Side-chain swaps in a minibinder against a bacterial OmpH family protein

The target is a bacterial outer membrane protein of the OmpH family, and the sequence used here may be one domain of it. Its binding site is a long helical surface on which leucine, valine and phenylalanine side chains lie among glutamines and charged residues.

Target sequence: MKKVVKVAGLTLALMTAGMGSAMADTKIGVVDMEQVFQRLPQREQVSAQLKREFEPRVRELQKLEQEGQKLVEKFQKDEAFMSKDQKKQNQEKLAKLQMEFNQKRQSFEQDNARRQGEERAKILKQVKSAIDQIARDGGYDLILENNATPYSSSKMDITSQVISKVGK

Starting minibinder, 71 residues: SKLREVLEALKRAVSEGTNISENEKILAQFRIAILEFLLFMEEEPVPDDPEEVEKFMKKVEKFTEPLKSLN

Predicted complex (target, then binder):
């Protein structure tokens, strides 16, 4: 009987202290993800990197276009003097070139789209990691994306902190 | 942009031209495709929004459907 009363009194005090502390500690942040992505320096760096990575593929397509131009020019210049077999050969070469061009173009578009998706996923992962760290360091209980609410005060806004942490 | 202006002029010339040979149409298609690829790389920055990433990947899958049928 006496031991139970002492334990109950201590338990009540701990429950009261815990409830008061939890209610006082709720902290909410808001992030404008569109602004984060617009202001990241990595955006331009990734774009430039992908352009350089795909320049050789653009040059391959341009080489095939130049070969096609030569075949068309030869036909236009020499048509009156070409044999039936020479005309057929020229048209067969152009058709083969068109097939090769289309195969390479489709492959390069697929590769470029995949590479863009990979780089976007890396940036998104970095942004999410930065948000998680800001939440831990700042004691945030919840971080909302700006488009998830019609209103938030500017004091809740952590957008610039996210940009700064990802950009470093 | 200057590339987009050139591309649209070339597409218009091909679609509206009545004196363009079949060989010239093929050559124009090469040039149109190269310009479209260059514009795609220039005008498709990394999206600002996770939902845009998903939309972009779905759009790309649509363009590659014929390649999947070859596998």
């Amino acid at each position: 009987m006496k031991k139970v009363v002492k334990v109950a009194g201590l338990t009540l005090a701990l429950m009261t202290a815990g409830m008061g502390s939890a209610m006082a500690d709720t902290k909410i942040g808001v992030v404008d993800m569109e602004q984060v992505f617009q202001r990241l320096p990595q955006r331009e760096q990734v774009s430039a990197q992908l352009k350089r990575e795909f320049e050789p593929r653009v040059r391959e397509l341009q080489k095939l276009e130049q070969e096609g131009q030569k075949l068309v020019e030869k036909f236009q210049k020499d048509e009156a003097f070409m044999s039936k077999d020479q005309k057929k050969q020229n048209q067969e070469k152009l058709a083969k070139l068109q097939m090769e061009f289309n195969q390479k173009r489709q492959s390069f578009e697929q590769d470029n789209a995949r590479r863009q998706g990979e780089e976007r996923a890396k940036i998104l992962k970095q942004v999410k990691s930065a948000i998680d760290q800001i939440a831990r360091d700042g004691g945030y209980d919840l971080i909302l994306e700006n488009n998830a609410t019609p209103y938030s005060s500017s004091k809740m806004d952590i957008t610039s902190q996210v940009i700064s942490k990802v950009g470093k | 942009s200057k590339l987009r202006e050139v591309l649209e002029a070339l597409k218009r010339a091909v679609s509206e031209g009545t004196n363009i040979s079949e060989n010239e149409k093929i050559l124009a298609q090469f040039r149109i495709a190269i310009l479209e690829f260059l514009l795609f790389m220039e005008e498709e920055p990394v999206p600002d929004d996770p939902e845009e990433v998903e939309k972009f990947m779905k759009k790309v899958e649509k363009f590659t459907e014929p390649l999947k049928s070859l596998n």

All structures and effects on binding described here are computed, and however reasonable they look, none has been measured. The starting binder meets the target mainly through its second helix. Each trial makes one or more swaps in the baseline, meaning the best design so far, and is judged against it.

Trial 1 pairs Arg31Ser with Met41Lys in binder helix 2. Arg31 forms a salt bridge with target Glu65 and a hydrogen bond with target Gln69, while Met41 rests against target Phe54. The modelled interface deteriorates, and the baseline stands. The variant has no reliable placement on the target. Losing a charge pair and setting a charge beside an aromatic ring could both be costly, but their effects cannot be separated.

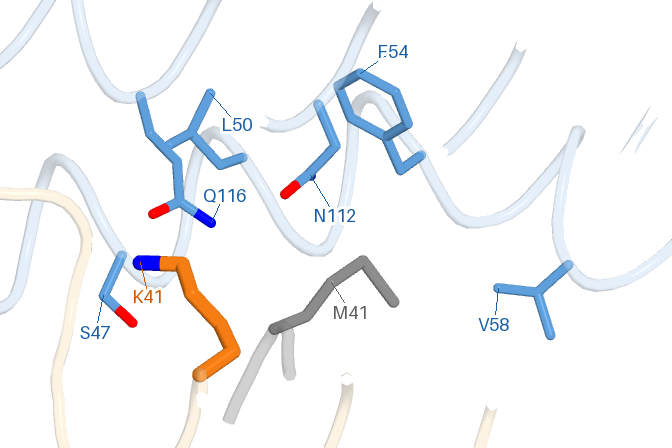
Met41Lys near target Leu50, Phe54 and Val58, with the variant laid onto the earlier pose, the old side chain in gray, the new one in orange and target residues in blue. Only one of the repeated predictions is pictured each time, with dashes for its possible hydrogen bonds; the discussion ignores those that don't recur across predictions.

Trial 2 makes the swap Asn23Ala in helix 2, where the asparagine lies against target Val72 and Leu94 and hydrogen bonds to target Gln91. The swap is expected to hurt and is dropped. No dependable pose emerges, perhaps because alanine fills less space and has no amide to offer the target glutamine.

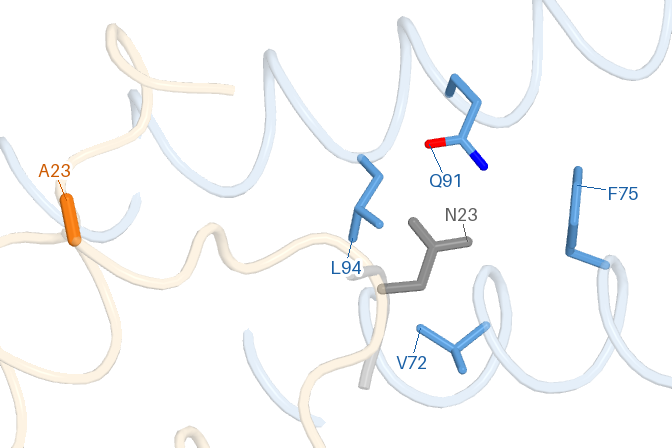
Asn23Ala, overlaid on the earlier pose, with target Val72, Phe75, Gln91 and Leu94.

Trial 3 tests Glu42Tyr, at a helix 2 position that only grazes target Lys51. The predicted effect is neutral, so the baseline is retained. The tyrosine settles against that lysine, binder Phe37 gains contact with target Leu61, and binder Met41 reaches target Val58. The extra packing brings no evident benefit.

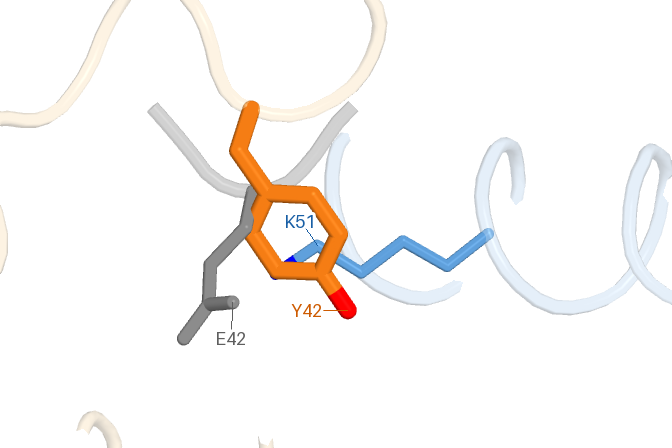
Glu42Tyr beside target Lys51.

Trial 4 introduces Asp48Met in the loop after helix 2, where the aspartate has no lasting contact with the target. The predicted effect is negative, and the swap is set aside. The variant cannot be placed with confidence, and the contacts do not explain the loss.

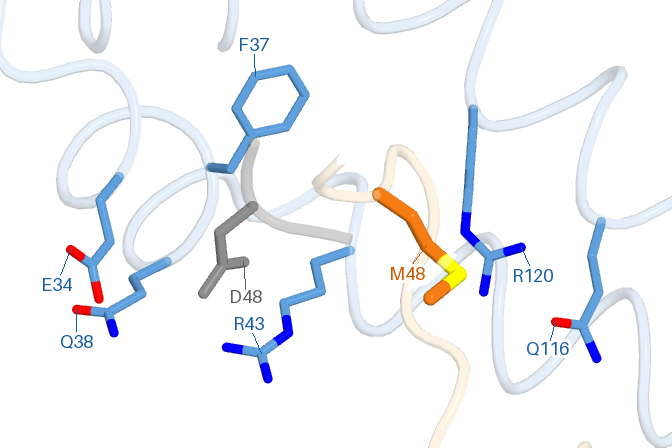
Asp48Met, overlaid on the earlier pose, with target residues including Gln38, Arg43, Gln116 and Arg120.

Trial 5 makes Val46Ile in the same loop, at another residue without a steady target partner. The modelled interface is about as good as before, and valine stays. Isoleucine brushes target Gln116 and Arg120. Binder Phe63 gains contact with target Glu109 while binder Phe40 loses target Asn112, small changes that may offset each other.

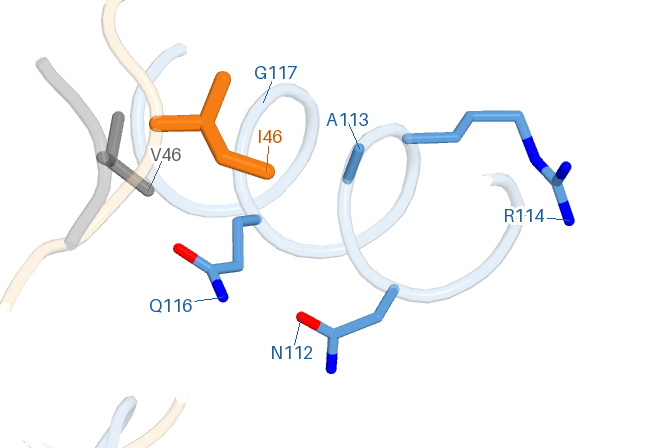
Val46Ile near target Asn112, Ala113 and Gln116, with the old binder laid onto the new pose.

Trial 6 combines Glu24Leu in helix 2 with Val53Glu in helix 3. Glu24 hydrogen bonds to target Gln76, whereas Val53 makes no consistent target contact. Together they are expected to hurt, and neither is kept. The pose becomes uncertain. Leucine cannot make the side-chain hydrogen bond, and a new charge in helix 3 might disturb the binder's own packing, so either swap could be responsible.

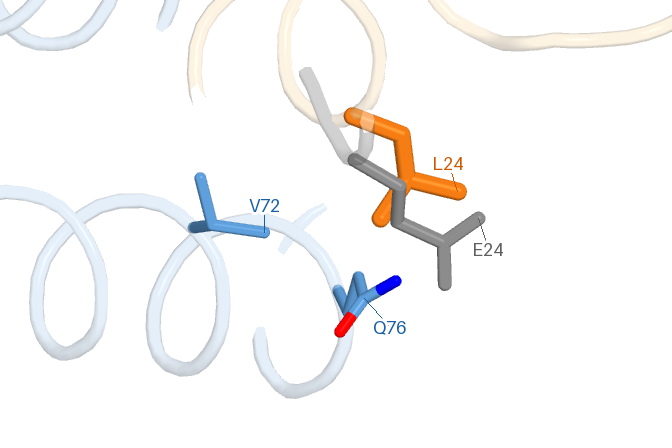
Glu24Leu with target Val72 and Gln76.

Trial 7 tests Phe40Lys in helix 2, where the ring lies against target Asn112 and Gln116. The modelled interface improves greatly, and this variant becomes the baseline. The lysine itself only skims target Gln116, but the binder shifts its pose. Binder Met41 and Val46 now meet target Lys51, and binder Lys59 forms a salt bridge with target Glu65. A plausible reading is that a bulky ring suits this polar patch poorly, and that a flexible, water-compatible side chain lets the binder settle better elsewhere.

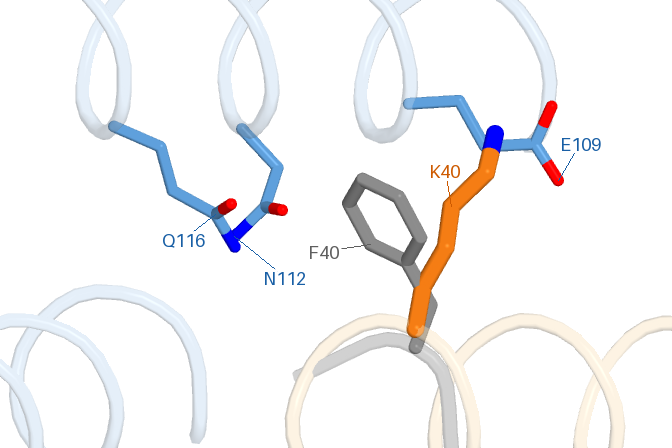
Phe40Lys with target Glu109, Asn112 and Gln116.

Trial 8 joins Asn23Gln and Leu27Thr in helix 2. Asn23 touches target Val72 and Leu94 and bonds to target Gln91, while Leu27 lies across target Glu65, Gly68, Gln69 and Val72. The predicted effect is strongly negative, and both swaps are discarded. No trustworthy pose is obtained. The longer amide may misplace a hydrogen bond, and threonine may be too short to cover the leucine's patch, but neither change is tested alone.

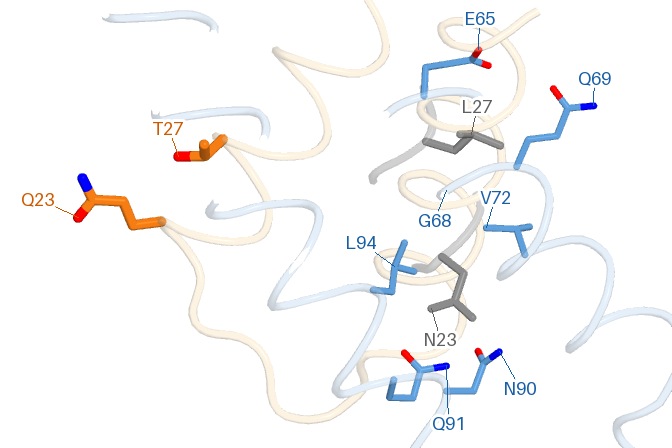
Asn23Gln and Leu27Thr, overlaid on the earlier pose, with target Glu65, Gly68, Gln69, Val72, Gln91 and Leu94.

Trial 9 makes the single swap Leu27Ala, at the residue spanning target Glu65, Gly68, Gln69 and Val72. The modelled interface deteriorates sharply, so leucine is retained. The binder no longer has a well-defined position. Because target Gly68 has no side chain, it probably leaves a hollow that leucine can fill and a methyl group cannot.

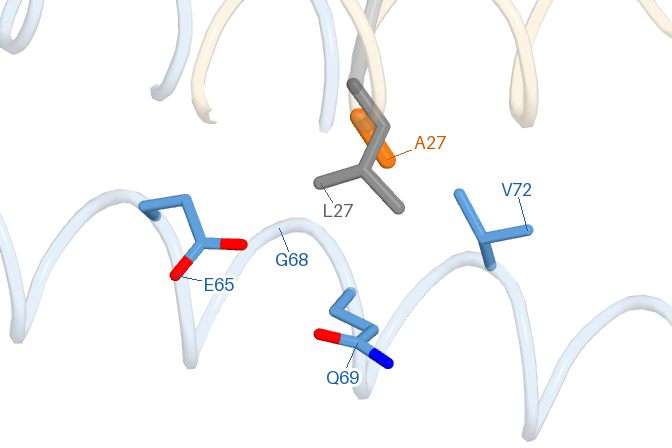
Leu27Ala with target Glu65, Gly68, Gln69 and Val72.

Trial 10 turns to Ile26Lys, replacing a helix 2 residue that leans on target Leu94 and Gln98. This is expected to hurt badly and is not carried forward. The variant yields no reliable complex. The likely cost is putting a charge where a branched, nonpolar side chain covered a target leucine.

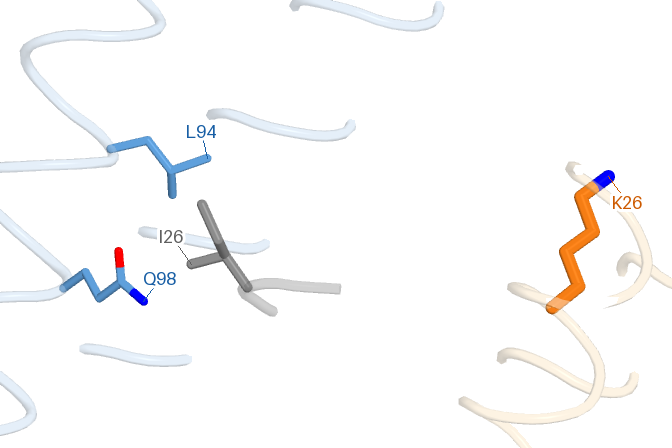
Ile26Lys, overlaid on the earlier pose, with target Leu94 and Gln98.

Trial 11 couples Arg31His with Ile34Arg in helix 2. Arg31 engages target Glu65 and Gln69, and Ile34 sits among target Leu61, Gln62, Glu65 and Phe101. The predicted effect is large and negative, leaving the baseline in place. The variant's placement is unresolved. Histidine is shorter than arginine and mostly uncharged, so it may lose the salt bridge, while arginine at binder position 34 would bring bulk and charge to a partly hydrophobic pocket. The share of each is unknown.

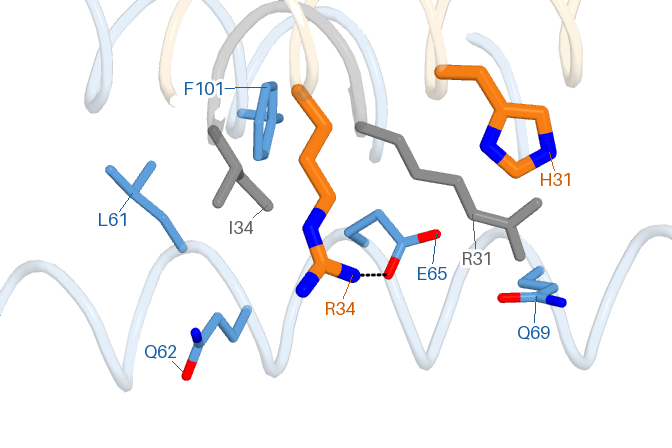
Arg31His and Ile34Arg with target Leu61, Gln62, Glu65, Gln69 and Phe101.

Trial 12 places Pro66Tyr in helix 3, where the proline has no regular contact with the target. The swap is expected to make little difference and is not adopted. Tyrosine hydrogen bonds to target Gln76, and binder Glu44 to target Ser47. However, binder Asn23 loses target Val72, and binder Leu27 loses target Glu65 and Gly68. The polar gains may simply balance the lost packing.

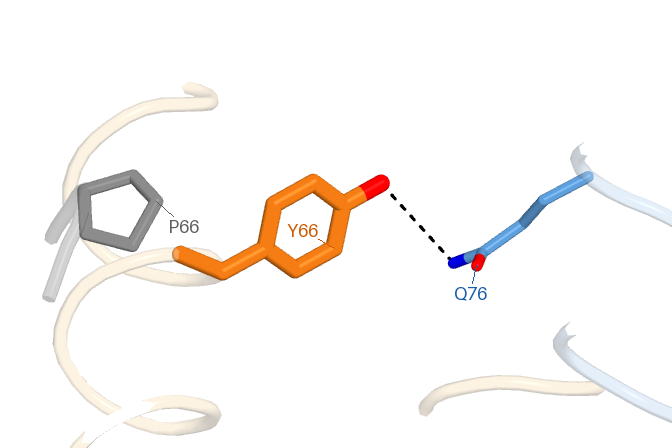
Pro66Tyr beside target Gln76, with the old binder laid onto the new pose.

Trial 13 tests Leu27Asn, again at the helix 2 residue facing target Glu65, Gly68, Gln69 and Val72. The modelled interface deteriorates severely, and the swap is rejected. No convincing pose remains. Asparagine is close to leucine in shape but polar, so together with the alanine result this suggests that the position needs both bulk and hydrophobicity.

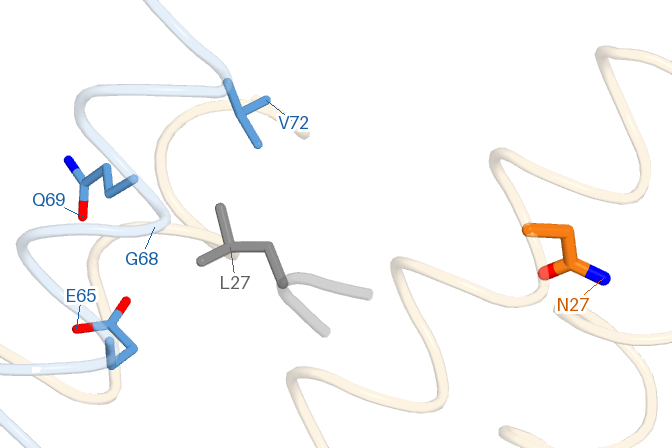
Leu27Asn, overlaid on the earlier pose, with target Glu65, Gly68, Gln69 and Val72.

Trial 14 makes Asp48Gly in the loop. In the current baseline, this aspartate lies against target Lys51 and forms a salt bridge with it. The predicted effect is negligible, and the baseline is unchanged. Glycine makes only glancing contact with target Glu55. Binder Phe37 gains target Arg105 and binder Lys59 rests against target Gln69, while binder Leu27 loses target Glu65. The loop's salt bridge appears to be dispensable.

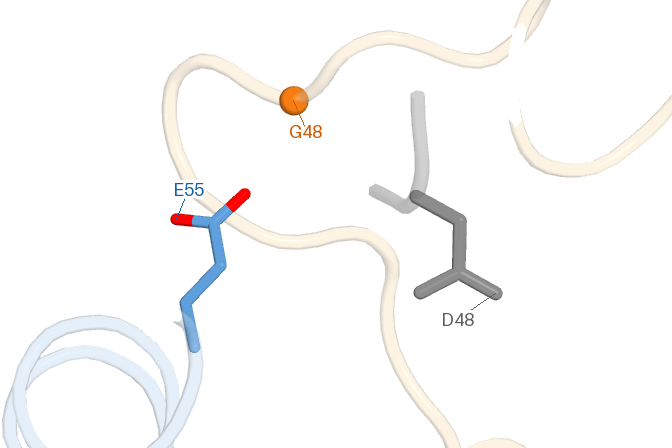
Asp48Gly near target Glu55, with the old binder laid onto the new pose.

Trial 15 introduces Pro45Gly at the start of the loop, where proline touches target Arg43. The swap is expected to help, and it joins Lys40 in the baseline. The glycine backbone hydrogen bonds to target Ser47. Target Arg59 gains a salt bridge with binder Asp48 and packing from binder Glu52, although binder Leu27 loses target Glu65 and binder Met41 loses target Lys51. Freed from the proline ring, the loop can probably follow the target helix more closely.

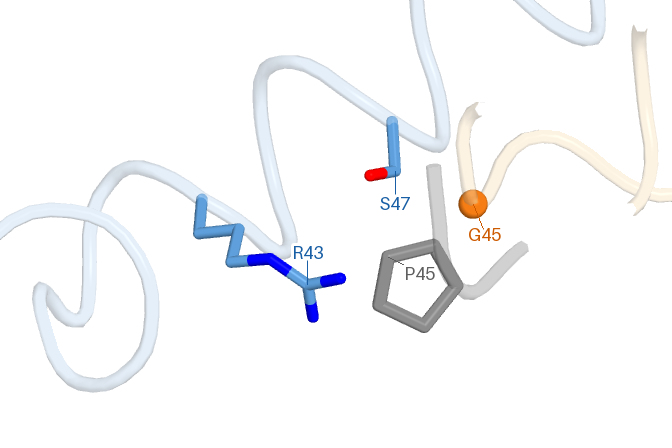
Pro45Gly with target Arg43 and Ser47.

Trial 16 combines Gly45Ser in the loop with Lys59Asn in helix 3. Gly45 bonds through its backbone to target Ser47, and Lys59 makes a salt bridge with target Glu65 and a hydrogen bond with target Gln69. The predicted effect is negative, so the baseline holds. Serine lies against target Ser47 and Lys51, while asparagine scarcely reaches target Gln69. Binder Leu27 and Met41 recover the contacts lost in trial 15, but binder Asp48 and Glu52 lose theirs with target Arg59. A less adaptable loop, the missing lysine charge, or both could account for the result.

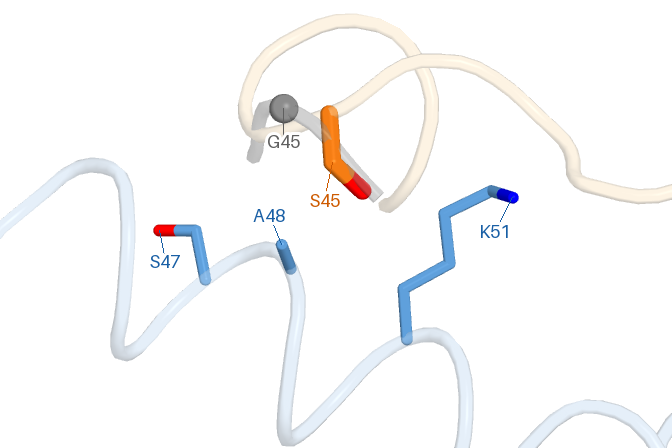
Gly45Ser with target Ser47, Ala48 and Lys51, the old binder being laid onto the new pose.

Trial 17 tests Asp48Phe. The loop aspartate now pairs with target Arg59 but also sits near the like charge of target Glu55. The modelled interface is neither clearly better nor worse, and the swap is not retained. The ring lies against target Glu55, Val58 and Arg59, and binder Glu52 trades its packing against that arginine for a salt bridge. One set of interactions seems to replace another of similar worth.

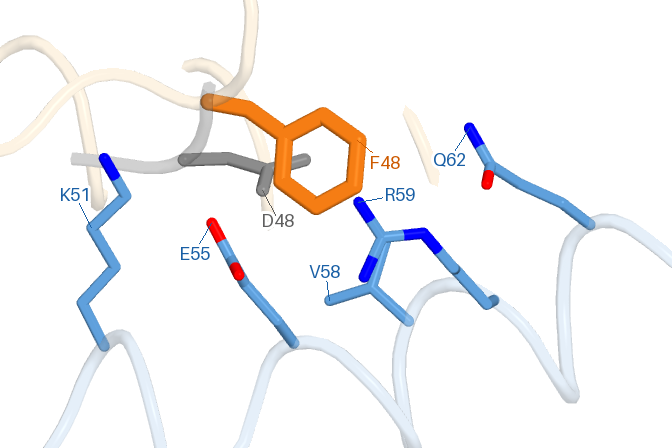
Asp48Phe with target Lys51, Glu55, Val58, Arg59 and Gln62.

Trial 18 pairs Phe37Ile with Asp48Phe. Phe37, in helix 2, contacts target Val58, Phe108 and Asn112, and Asp48 again lies by target Glu55 and Arg59. The modelled interface improves, and both swaps are kept. Ile37 touches only target Phe108, while Phe48 spreads over target Lys51, Phe54, Glu55 and Val58. Binder Met41 gains target Phe108 and Asn112, and binder Phe56 loses target Glu65. Since Asp48Phe alone is neutral, the gain appears to need Phe37Ile, perhaps because a smaller side chain makes room for binder Phe48 and Met41. Whether the isoleucine would help by itself is untested.

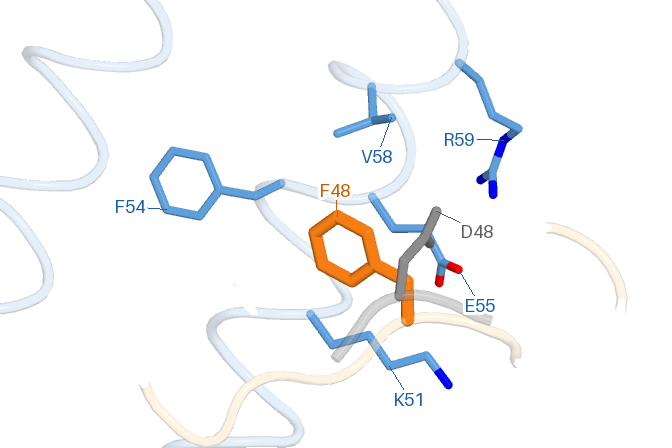
Asp48Phe with target Lys51, Phe54, Glu55, Val58 and Arg59.

The best design overall is that of trial 18, carrying Phe37Ile, Phe40Lys, Pro45Gly and Asp48Phe. Its interface is modelled with confidence and is predicted to be far better than that of the starting design.

Final sequence: SKLREVLEALKRAVSEGTNISENEKILAQFRIAILEILLKMEEEGVPFDPEEVEKFMKKVEKFTEPLKSLN

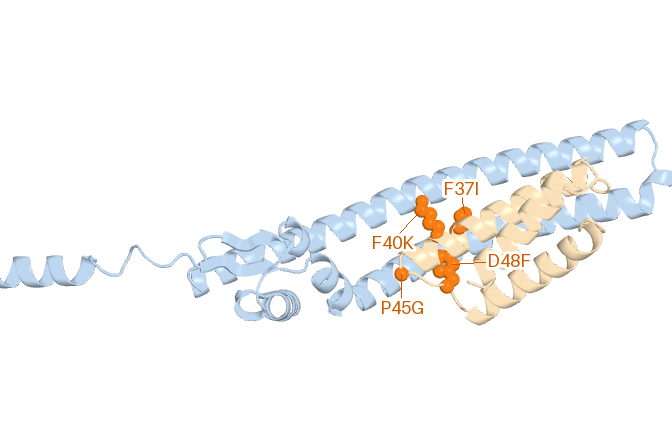
The whole final complex, with the target in pale blue, the binder in pale orange and the side chains that differ from the start as orange spheres.

Against this target, the predictions favor a binder helix with a continuous nonpolar face. Binder Ile26 covers target Leu94, Leu27 covers target Val72, and Phe30, Ala33 and Ile34 gather around target Phe101. Binder Ile37 and Met41 extend the strip to target Phe108 and Phe54. Single swaps support this most directly at binder positions 26 and 27, while the rest is inferred from contacts and paired swaps. Polar partners line the strip: binder Asn23 for target Gln91, binder Glu24 for target Gln76, and the long, positive binder side chains Arg31 and Lys59 for target Glu65 and Gln69.

Toward the binder's loop, the predictions favor lysine over phenylalanine at position 40, glycine over proline at 45, and phenylalanine at 48 when isoleucine occupies 37. They argue against putting charge into the nonpolar face, making binder Leu27 small or polar, and removing the amide of binder Asn23. They also give little reward for merely adding contacts at peripheral binder positions such as 42, 46 and 66.